# Redesigning a Minibinder for a UPF0149 Family Protein

The target is a UPF0149 family protein from Endonucleobacter, or possibly one domain of it. Its binding site is mostly helical, with nonpolar side chains such as V135, Y165 and F175 among acidic ones such as D131, D158 and E176, and a loop around P86.

Target sequence: MSGNQSNESNVSFNELANMLAKINCSHCPSEIQGTLCGQLSAGLRFSATQWLQYASCMLDDKNLNNNCKSLISRLYTVTLEQLEDPDFPIALMLPDDNKAIQLRTEALGIWCQSFLSGFGEGQVKEPLNDDIKEVLQDFSNIAQIENSINESENAERDLLEVYEYVRAALVSMFFEINHHQKLDLAVLDTLH

The binder has 63 residues and forms two helices, so any higher residue number belongs to the target.

Starting binder: MSEEAERLYEELLEERREVFREARELFRRIRENDSEEARREFREAPRESYELIEELMRIARAA

A model of the two together, with the target as the first chain:
């Protein structure tokens, strides 16, 4: 079931960070989106209730008010739509570009580590092909790259290059794993 | 999907895989060797990969 309302507002890093601060949660927005992207890439799909329950557990069982639940539910919907529609490329959930390089590099590492954790929760039934394995290896290496970038004479350029690779790899991996699933669903719908 | 559309889809699917592999190799060269030539080539690689995914999805939707 795909919605035709792909124009919902994106969820920004600052919106999530403000919500987390209001509930005294120390988790990073990059962790939340990274985990979700990993889960979706591996083929996991949640009902609205399942996603809210998962998010509550991820946030140390904090009580989520209606505003938090709405924002977290919107994050799921928008993230999946962006991964499914190449005309609206996903932006990785990282601190704003005007923040210190150390904060942004740390967040990218967290994003990649969280992606690996979320991806591991999926049970991809087919053996992973070599292209997918190589991306997962790259994400693992990038999750540990923080000091290398921060010590570079060209840290901003290096971060941009890593960011763009991670984003392209995410979209490529999502497509590679999930495009057959969409085709299979369309075939099943035509077989009354 | 017509037999011709299926053949085009498979050809583009393999092209997409090759384009992304090239982007990955450029990225790894940049990280391993600090290569300015690889950086210049890498600046456009993600866009080409996105464009191929878009075309693949257009073909699948038309089927």
């Amino acid at each position: 079931m795909s919605g035709n309302q792909s124009n919902e507002s994106n969820v920004s890093f600052n919106e999530l960070a403000n919500m987390l601060a209001k509930i005294n949660c120390s988790h990073c927005p990059s962790e939340i989106q990274g985990t979700l992207c990993g889960q979706l890439s591996a083929g996991l799909r949640f009902s609205a209730t399942q996603w809210l329950q998962y998010a509550s557990c991820m946030l140390d069982d904090k009580n989520l008010n209606n505003n938090c639940k709405s924002l977290i539910s919107r994050l799921y919907t928008v993230t999946l739509e962006q991964l499914e529609d190449p005309d609206f490329p996903i932006a990785l959930m990282l601190p704003d570009d005007n923040k210190a390089i150390q904060l942004r590099t740390e967040a990218l590492g967290i994003w990649c580590q969280s992606f690996l954790s979320g991806f591991g929760e999926g049970q991809v039934k087919e053996p992973l092909n070599d292209d997918i394995k190589e991306v997962l290896q790259d994400f693992s290496n990038i999750a540990q790259i923080e000091n290398s970038i921060n010590e570079s004479e060209n840290a901003e350029r290096d971060l941009l290059e890593v960011y763009e690779y991670v984003r392209a790899a995410l979209v490529s991996m999502f497509f590679e794993i999930n495009h057959h699933q969409k085709l299979d669903l369309a075939v099943l719908d035509t077989l009354h | 999907m017509s037999e011709e559309a299926e053949r085009l889809y498979e050809e583009l699917l393999e092209e997409r895989r090759e384009v992304f592999r090239e982007a990955r190799e450029l990225f790894r060269r940049i990280r391993e060797n600090d290569s300015e030539e690889a950086r210049r080539e890498f600046r456009e690689a993600p866009r080409e990969s996105y464009e191929l995914i878009e075309e693949l999805m257009r073909i699948a939707r038309a089927a």

All structures and outcomes here are model predictions, unconfirmed by experiment. Each mutant is compared with the parent, the best design so far.

## 1. F20Y/F42I

Binder F20, in helix 1, rests against target V135, Y165, A168, A169 and S172. F42, in helix 2, meets E161, E164 and Y165.

The mutant is a far poorer predicted binder, with no reliable pose. A hydroxyl may crowd position 20, or isoleucine may cover too little at 42.

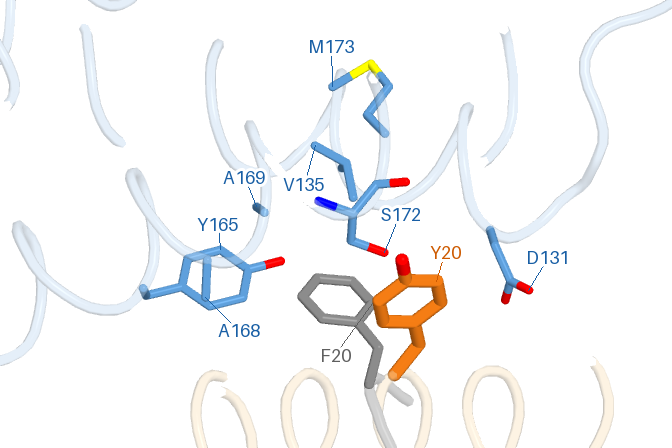
F20Y overlaid on the parent's pose near target V135, Y165 and A169, with the old side chain gray, the new orange and target residues blue. In every panel, a dashed line is a polar contact in that particular model; the description keeps to bonds found in a majority of the models.

## 2. R31Q/R39A

Binder R31 hydrogen-bonds to target S148 and pairs with D158. R39 forms salt bridges with D158 and E161, though it lies near the positive R157.

The modelled interaction gets much weaker, and the binder's placement is uncertain. Removing both partners of D158 is a plausible cause.

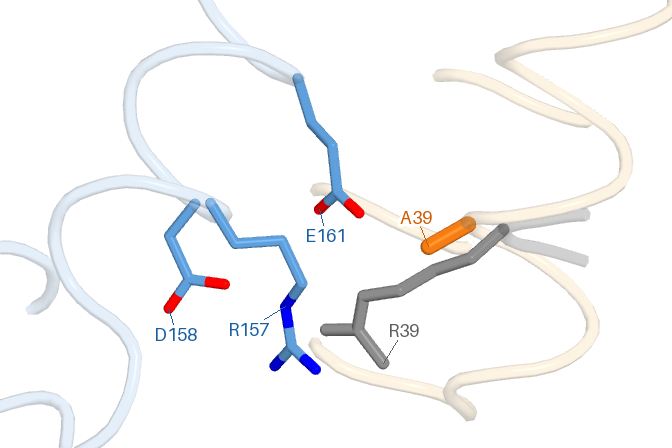
R39A overlaid on the parent's pose, with target R157, D158 and E161.

## 3. R31Y

Here R31 alone changes, putting a ring beside its target partners S148 and D158.

The change is computed to be strongly unfavorable, leaving no dependable pose. Tyrosine can hydrogen-bond but cannot form a salt bridge, so charge or shape probably matters here.

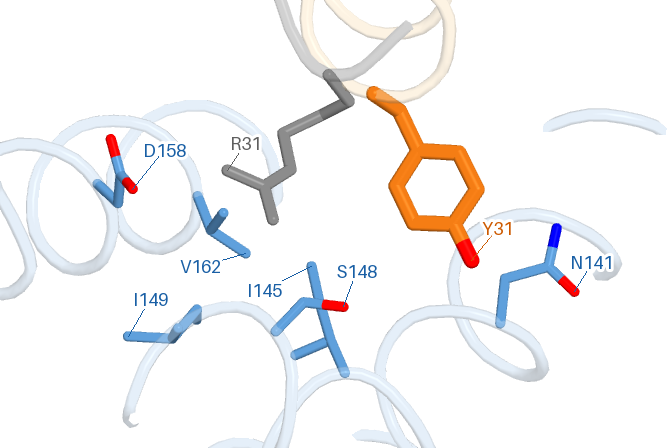
R31Y near target I145, S148 and D158.

## 4. F20Q/F27Y

Both changes add polarity to helix 1. F20 sits by target V135 and Y165, and F27 touches I142, V162 and Y165.

Predicted binding falls sharply, and the model cannot place the mutant. Burying polar groups against these hydrophobic surfaces may be costly.

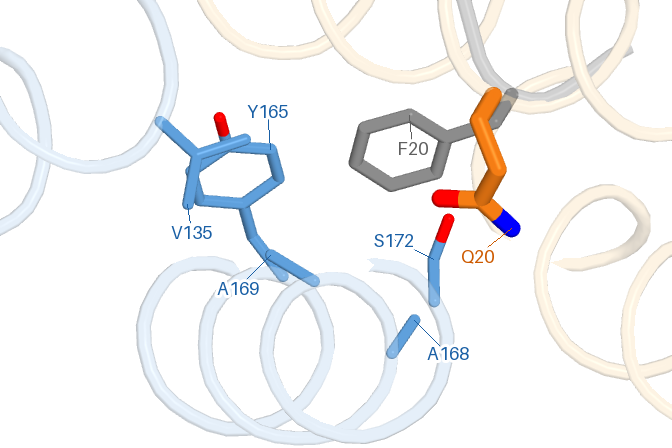
F20Q among target V135, Y165, A168 and A169.

## 5. R17H/D34Q

Binder R17 forms a salt bridge with target E176, and D34, in the connecting loop, forms one with R157.

This is a much poorer predicted binder, without a trustworthy pose. Both replacements are largely neutral, so either lost charge pair could be responsible.

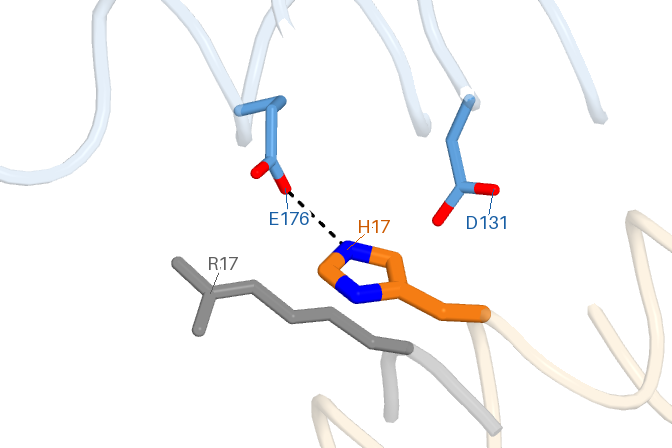
R17H with target D131 and E176.

## 6. R31K/L56F

Lysine keeps the charge with which R31 meets target D158. L56, in helix 2, leans against target F175.

The modelled interaction becomes far weaker, and no pose is convincing. Lysine may lack arginine's reach, or the new ring may crowd F175.

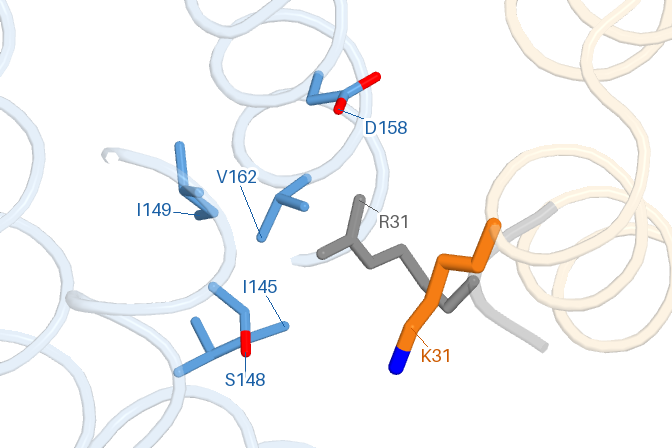
R31K near target S148 and D158.

## 7. R24K/F27I

Binder R24 pairs with target D131 and lies along E134 and Y165. F27 covers I142, V162 and Y165.

Together the changes are computed to be highly unfavorable, with the pose unresolved. Charge and hydrophobicity are conserved, which suggests that shape matters at one or both positions.

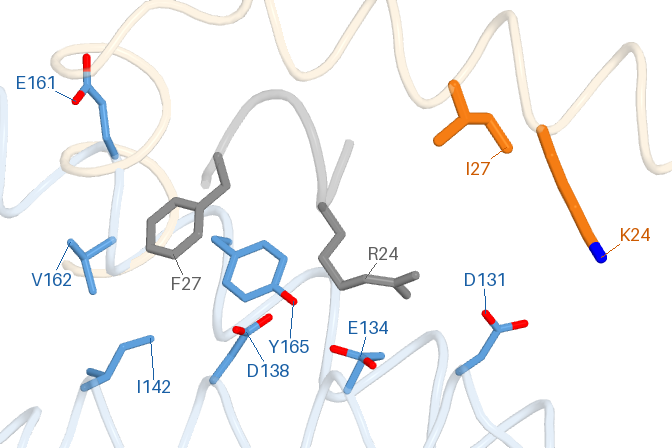
R24K/F27I overlaid on the parent's pose, with target D131, I142 and Y165.

## 8. R21N/R39I

Binder R21 forms a salt bridge with target D131, as R39 does with D158 and E161.

The mutant is predicted to bind much more weakly and has no clear placement. Losing positive charge opposite these acids is the likely explanation.

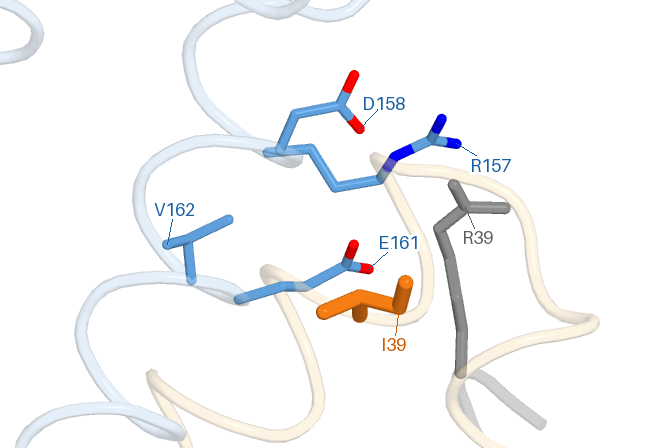
R39I overlaid on the parent's pose, with target R157, D158 and E161.

## 9. Y50W

Binder Y50, midway along helix 2, rests on target A168 and V171.

The modelled interaction gets considerably weaker. W50 keeps V171 and reaches P86 and P89, but the binder loses its L13–H179 contact and R31–D158 salt bridge. The larger ring may shift the whole binder.

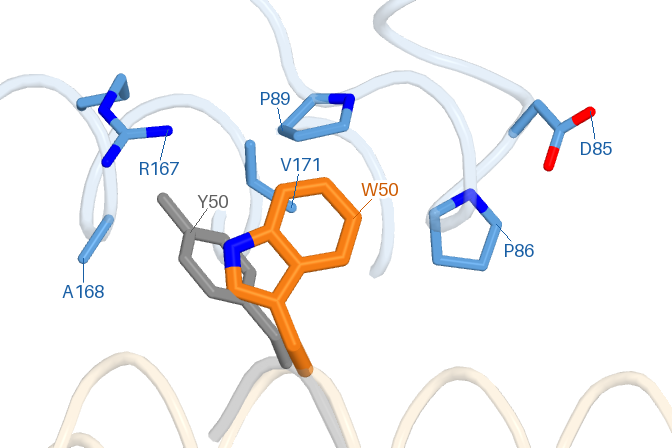
Y50W near target P86, P89 and V171.

## 10. Y50N/A60L

Y50 loses the ring that meets target A168 and V171. A60, near the end of helix 2, has no persistent target contact.

The mutant is a better predicted binder and becomes the parent. N50 only grazes A168 and V171, while L60 reaches L183. In helix 1, R17 settles against E176, and the L13–H179 and R16–F175 contacts disappear. New hydrophobic contact at 60 or reduced bulk at 50 could explain the gain.

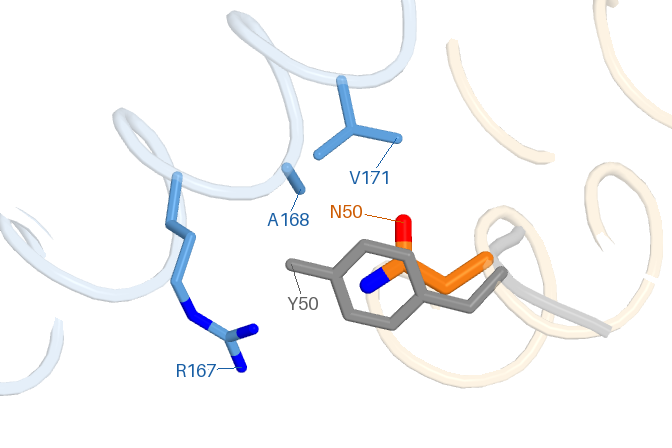
Y50N with target R167, A168 and V171.

## 11. E54A

Binder E54 touches target P86 and sits close to the like-charged D87.

The change is computed to be favorable and is carried forward. A54 still touches P86, so the benefit probably comes from relieving repulsion with a helix-friendly residue.

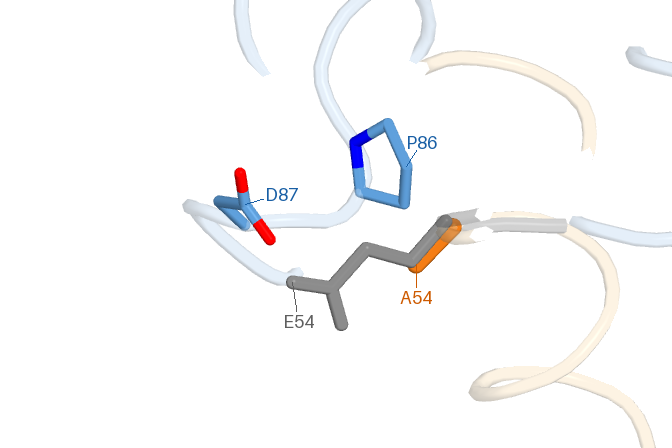
E54A beside target P86 and D87.

## 12. A54P

The new A54 lies within helix 2, against target P86.

With proline, the modelled interaction gets much weaker. P54 retains that contact, and Y9–H180 and N50–V171 contacts appear, but binder R61 loses its hydrogen bond to the E84 backbone. Proline lacks a backbone NH and probably distorts the helix.

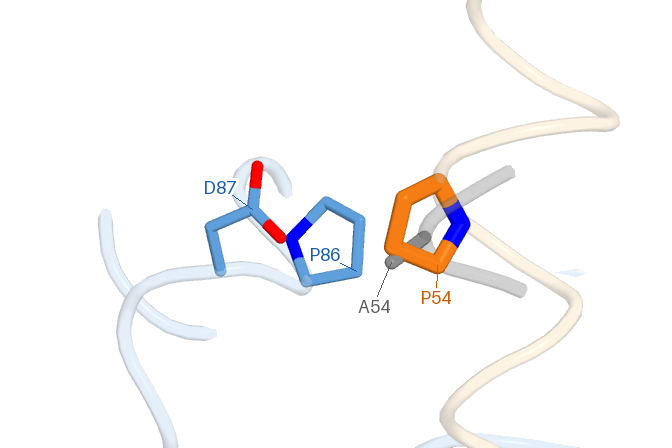
A54P beside target P86 and D87.

## 13. R31K/D34E

In the current parent, R31 only brushes target I145, and D34 only brushes R157. Both changes preserve charge.

The result is a far poorer predicted binder. Neither K31 nor E34 holds a lasting target contact, but losing such faint contacts does not explain so large a drop.

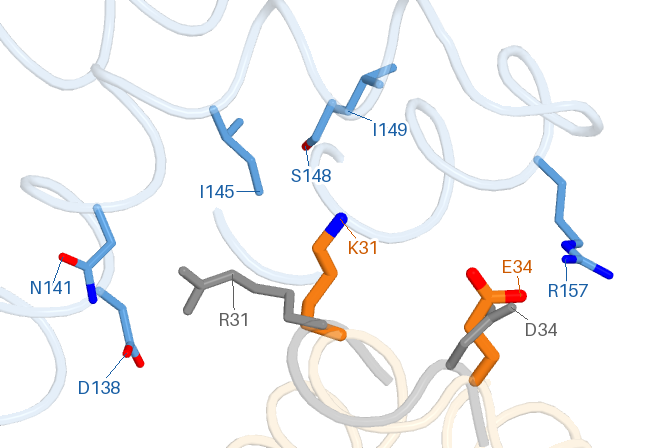
R31K/D34E near target I145, S148 and R157.

## 14. R21Q/R31E

Binder R21 pairs with target D131, while R31 lightly touches I145.

The pair is computed to be very unfavorable, and no credible pose emerges. Removing a salt bridge and adding negative charge near an acidic surface could both contribute.

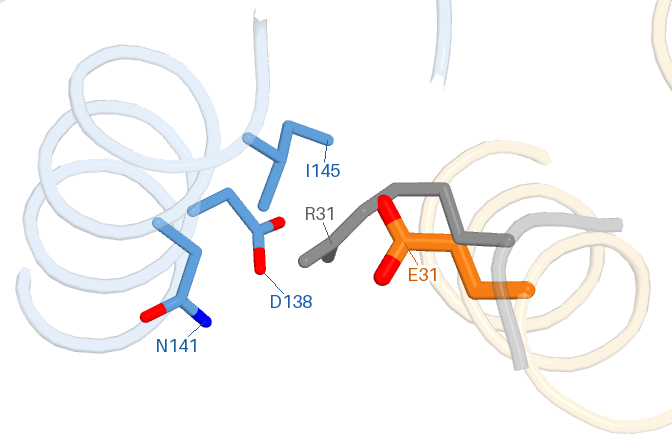
R31E with target D138, N141 and I145.

## 15. I53F/M57N

In helix 2, I53 contacts target P86, V171 and F175, and M57 contacts P86, F175 and H179.

Predicted binding weakens greatly. F53 adds E84 to its contacts, while N57 trades its packing for a hydrogen bond to the E84 backbone. Binder M1 and Y9 gain hydrogen bonds, but R16 loses S172 and E176. Extra bulk at 53 or polarity at 57 may unseat the helices.

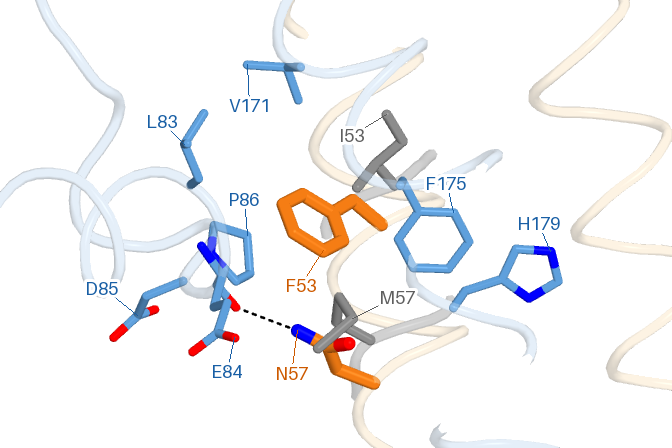
I53F/M57N near target E84, P86, V171 and F175.

## 16. P46L/I53V

Binder P46, inside helix 2, scarcely reaches target E164 and A168. I53 lies against P86, V171 and F175.

The modelled interaction gets stronger, making this the parent. L46 nestles against E164 and Y165, and V53 keeps V171 and F175. Binder Y9 gains F175, while M57 gains E84 and loses H179. Leucine may improve both packing and helix geometry, though its contribution cannot be separated from valine's.

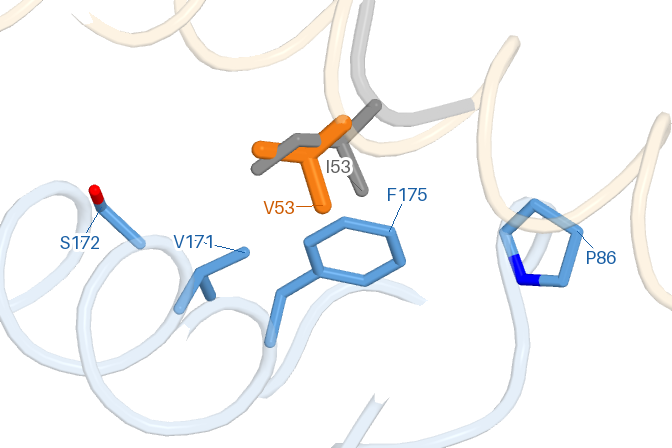
I53V with target P86, V171 and F175.

## 17. F20I/L60I

Binder F20 contacts target V135, Y165, A169 and S172. L60 contacts F175, K182 and L183.

The mutant is a much poorer predicted binder. I20 merely skims A169 and S172, and I60 loses L183. Nearby, binder R24 switches from D131 to E134 and D138, and F27 loses I142. Isoleucine, branched close to the backbone, may fill one or both sites poorly.

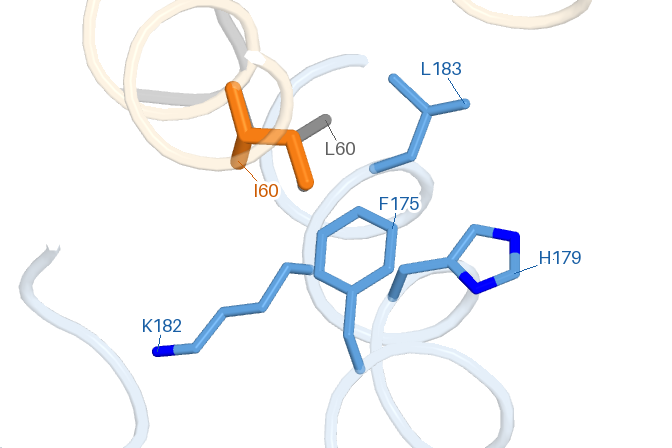
L60I with target F175, K182 and L183.

## The resulting design

The best design is mutant 16, which carries P46L/Y50N/I53V/E54A/A60L. It is a far better predicted binder than the start, and its interface is modelled with confidence.

Final binder: MSEEAERLYEELLEERREVFREARELFRRIRENDSEEARREFREALRESNELVAELMRILRAA

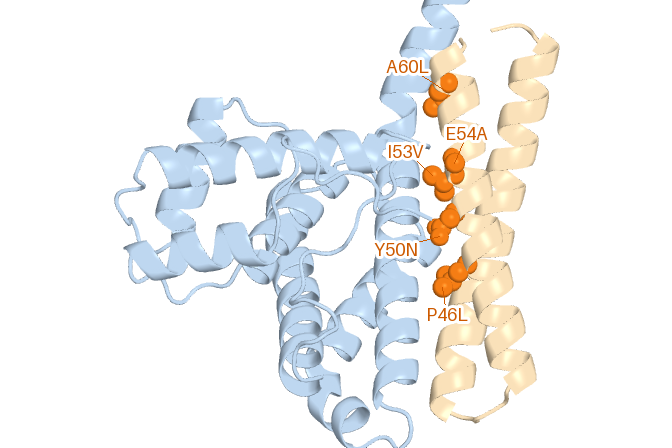
The final complex, with the target pale blue, the binder pale orange and side chains that differ from the start as orange spheres.

## What this target wants

On helix 1, the predictions favor phenylalanines at 20 and 27, flanking target Y165, and arginines at 16, 17, 21, 24, 28 and 31 along a largely acidic surface. Binder R39 pairs with target D158 and E161, while D34 and E36 meet R157. Most of these positions were changed only in pairs or not at all, so their individual importance is uncertain.

On helix 2, the predictions favor F42 and L46 beside target Y165, nonpolar V53, L56, M57 and L60 around F175, and a small, neutral residue at 54 beside P86. Binder R58 and R61 pair with target D87.

The predictions argue against tryptophan at 50, glutamate or proline at 54, and tyrosine at 31. They also counsel caution with seemingly conservative changes, since every mutant that replaced F20, F27 or R31 is a far poorer predicted binder than its parent.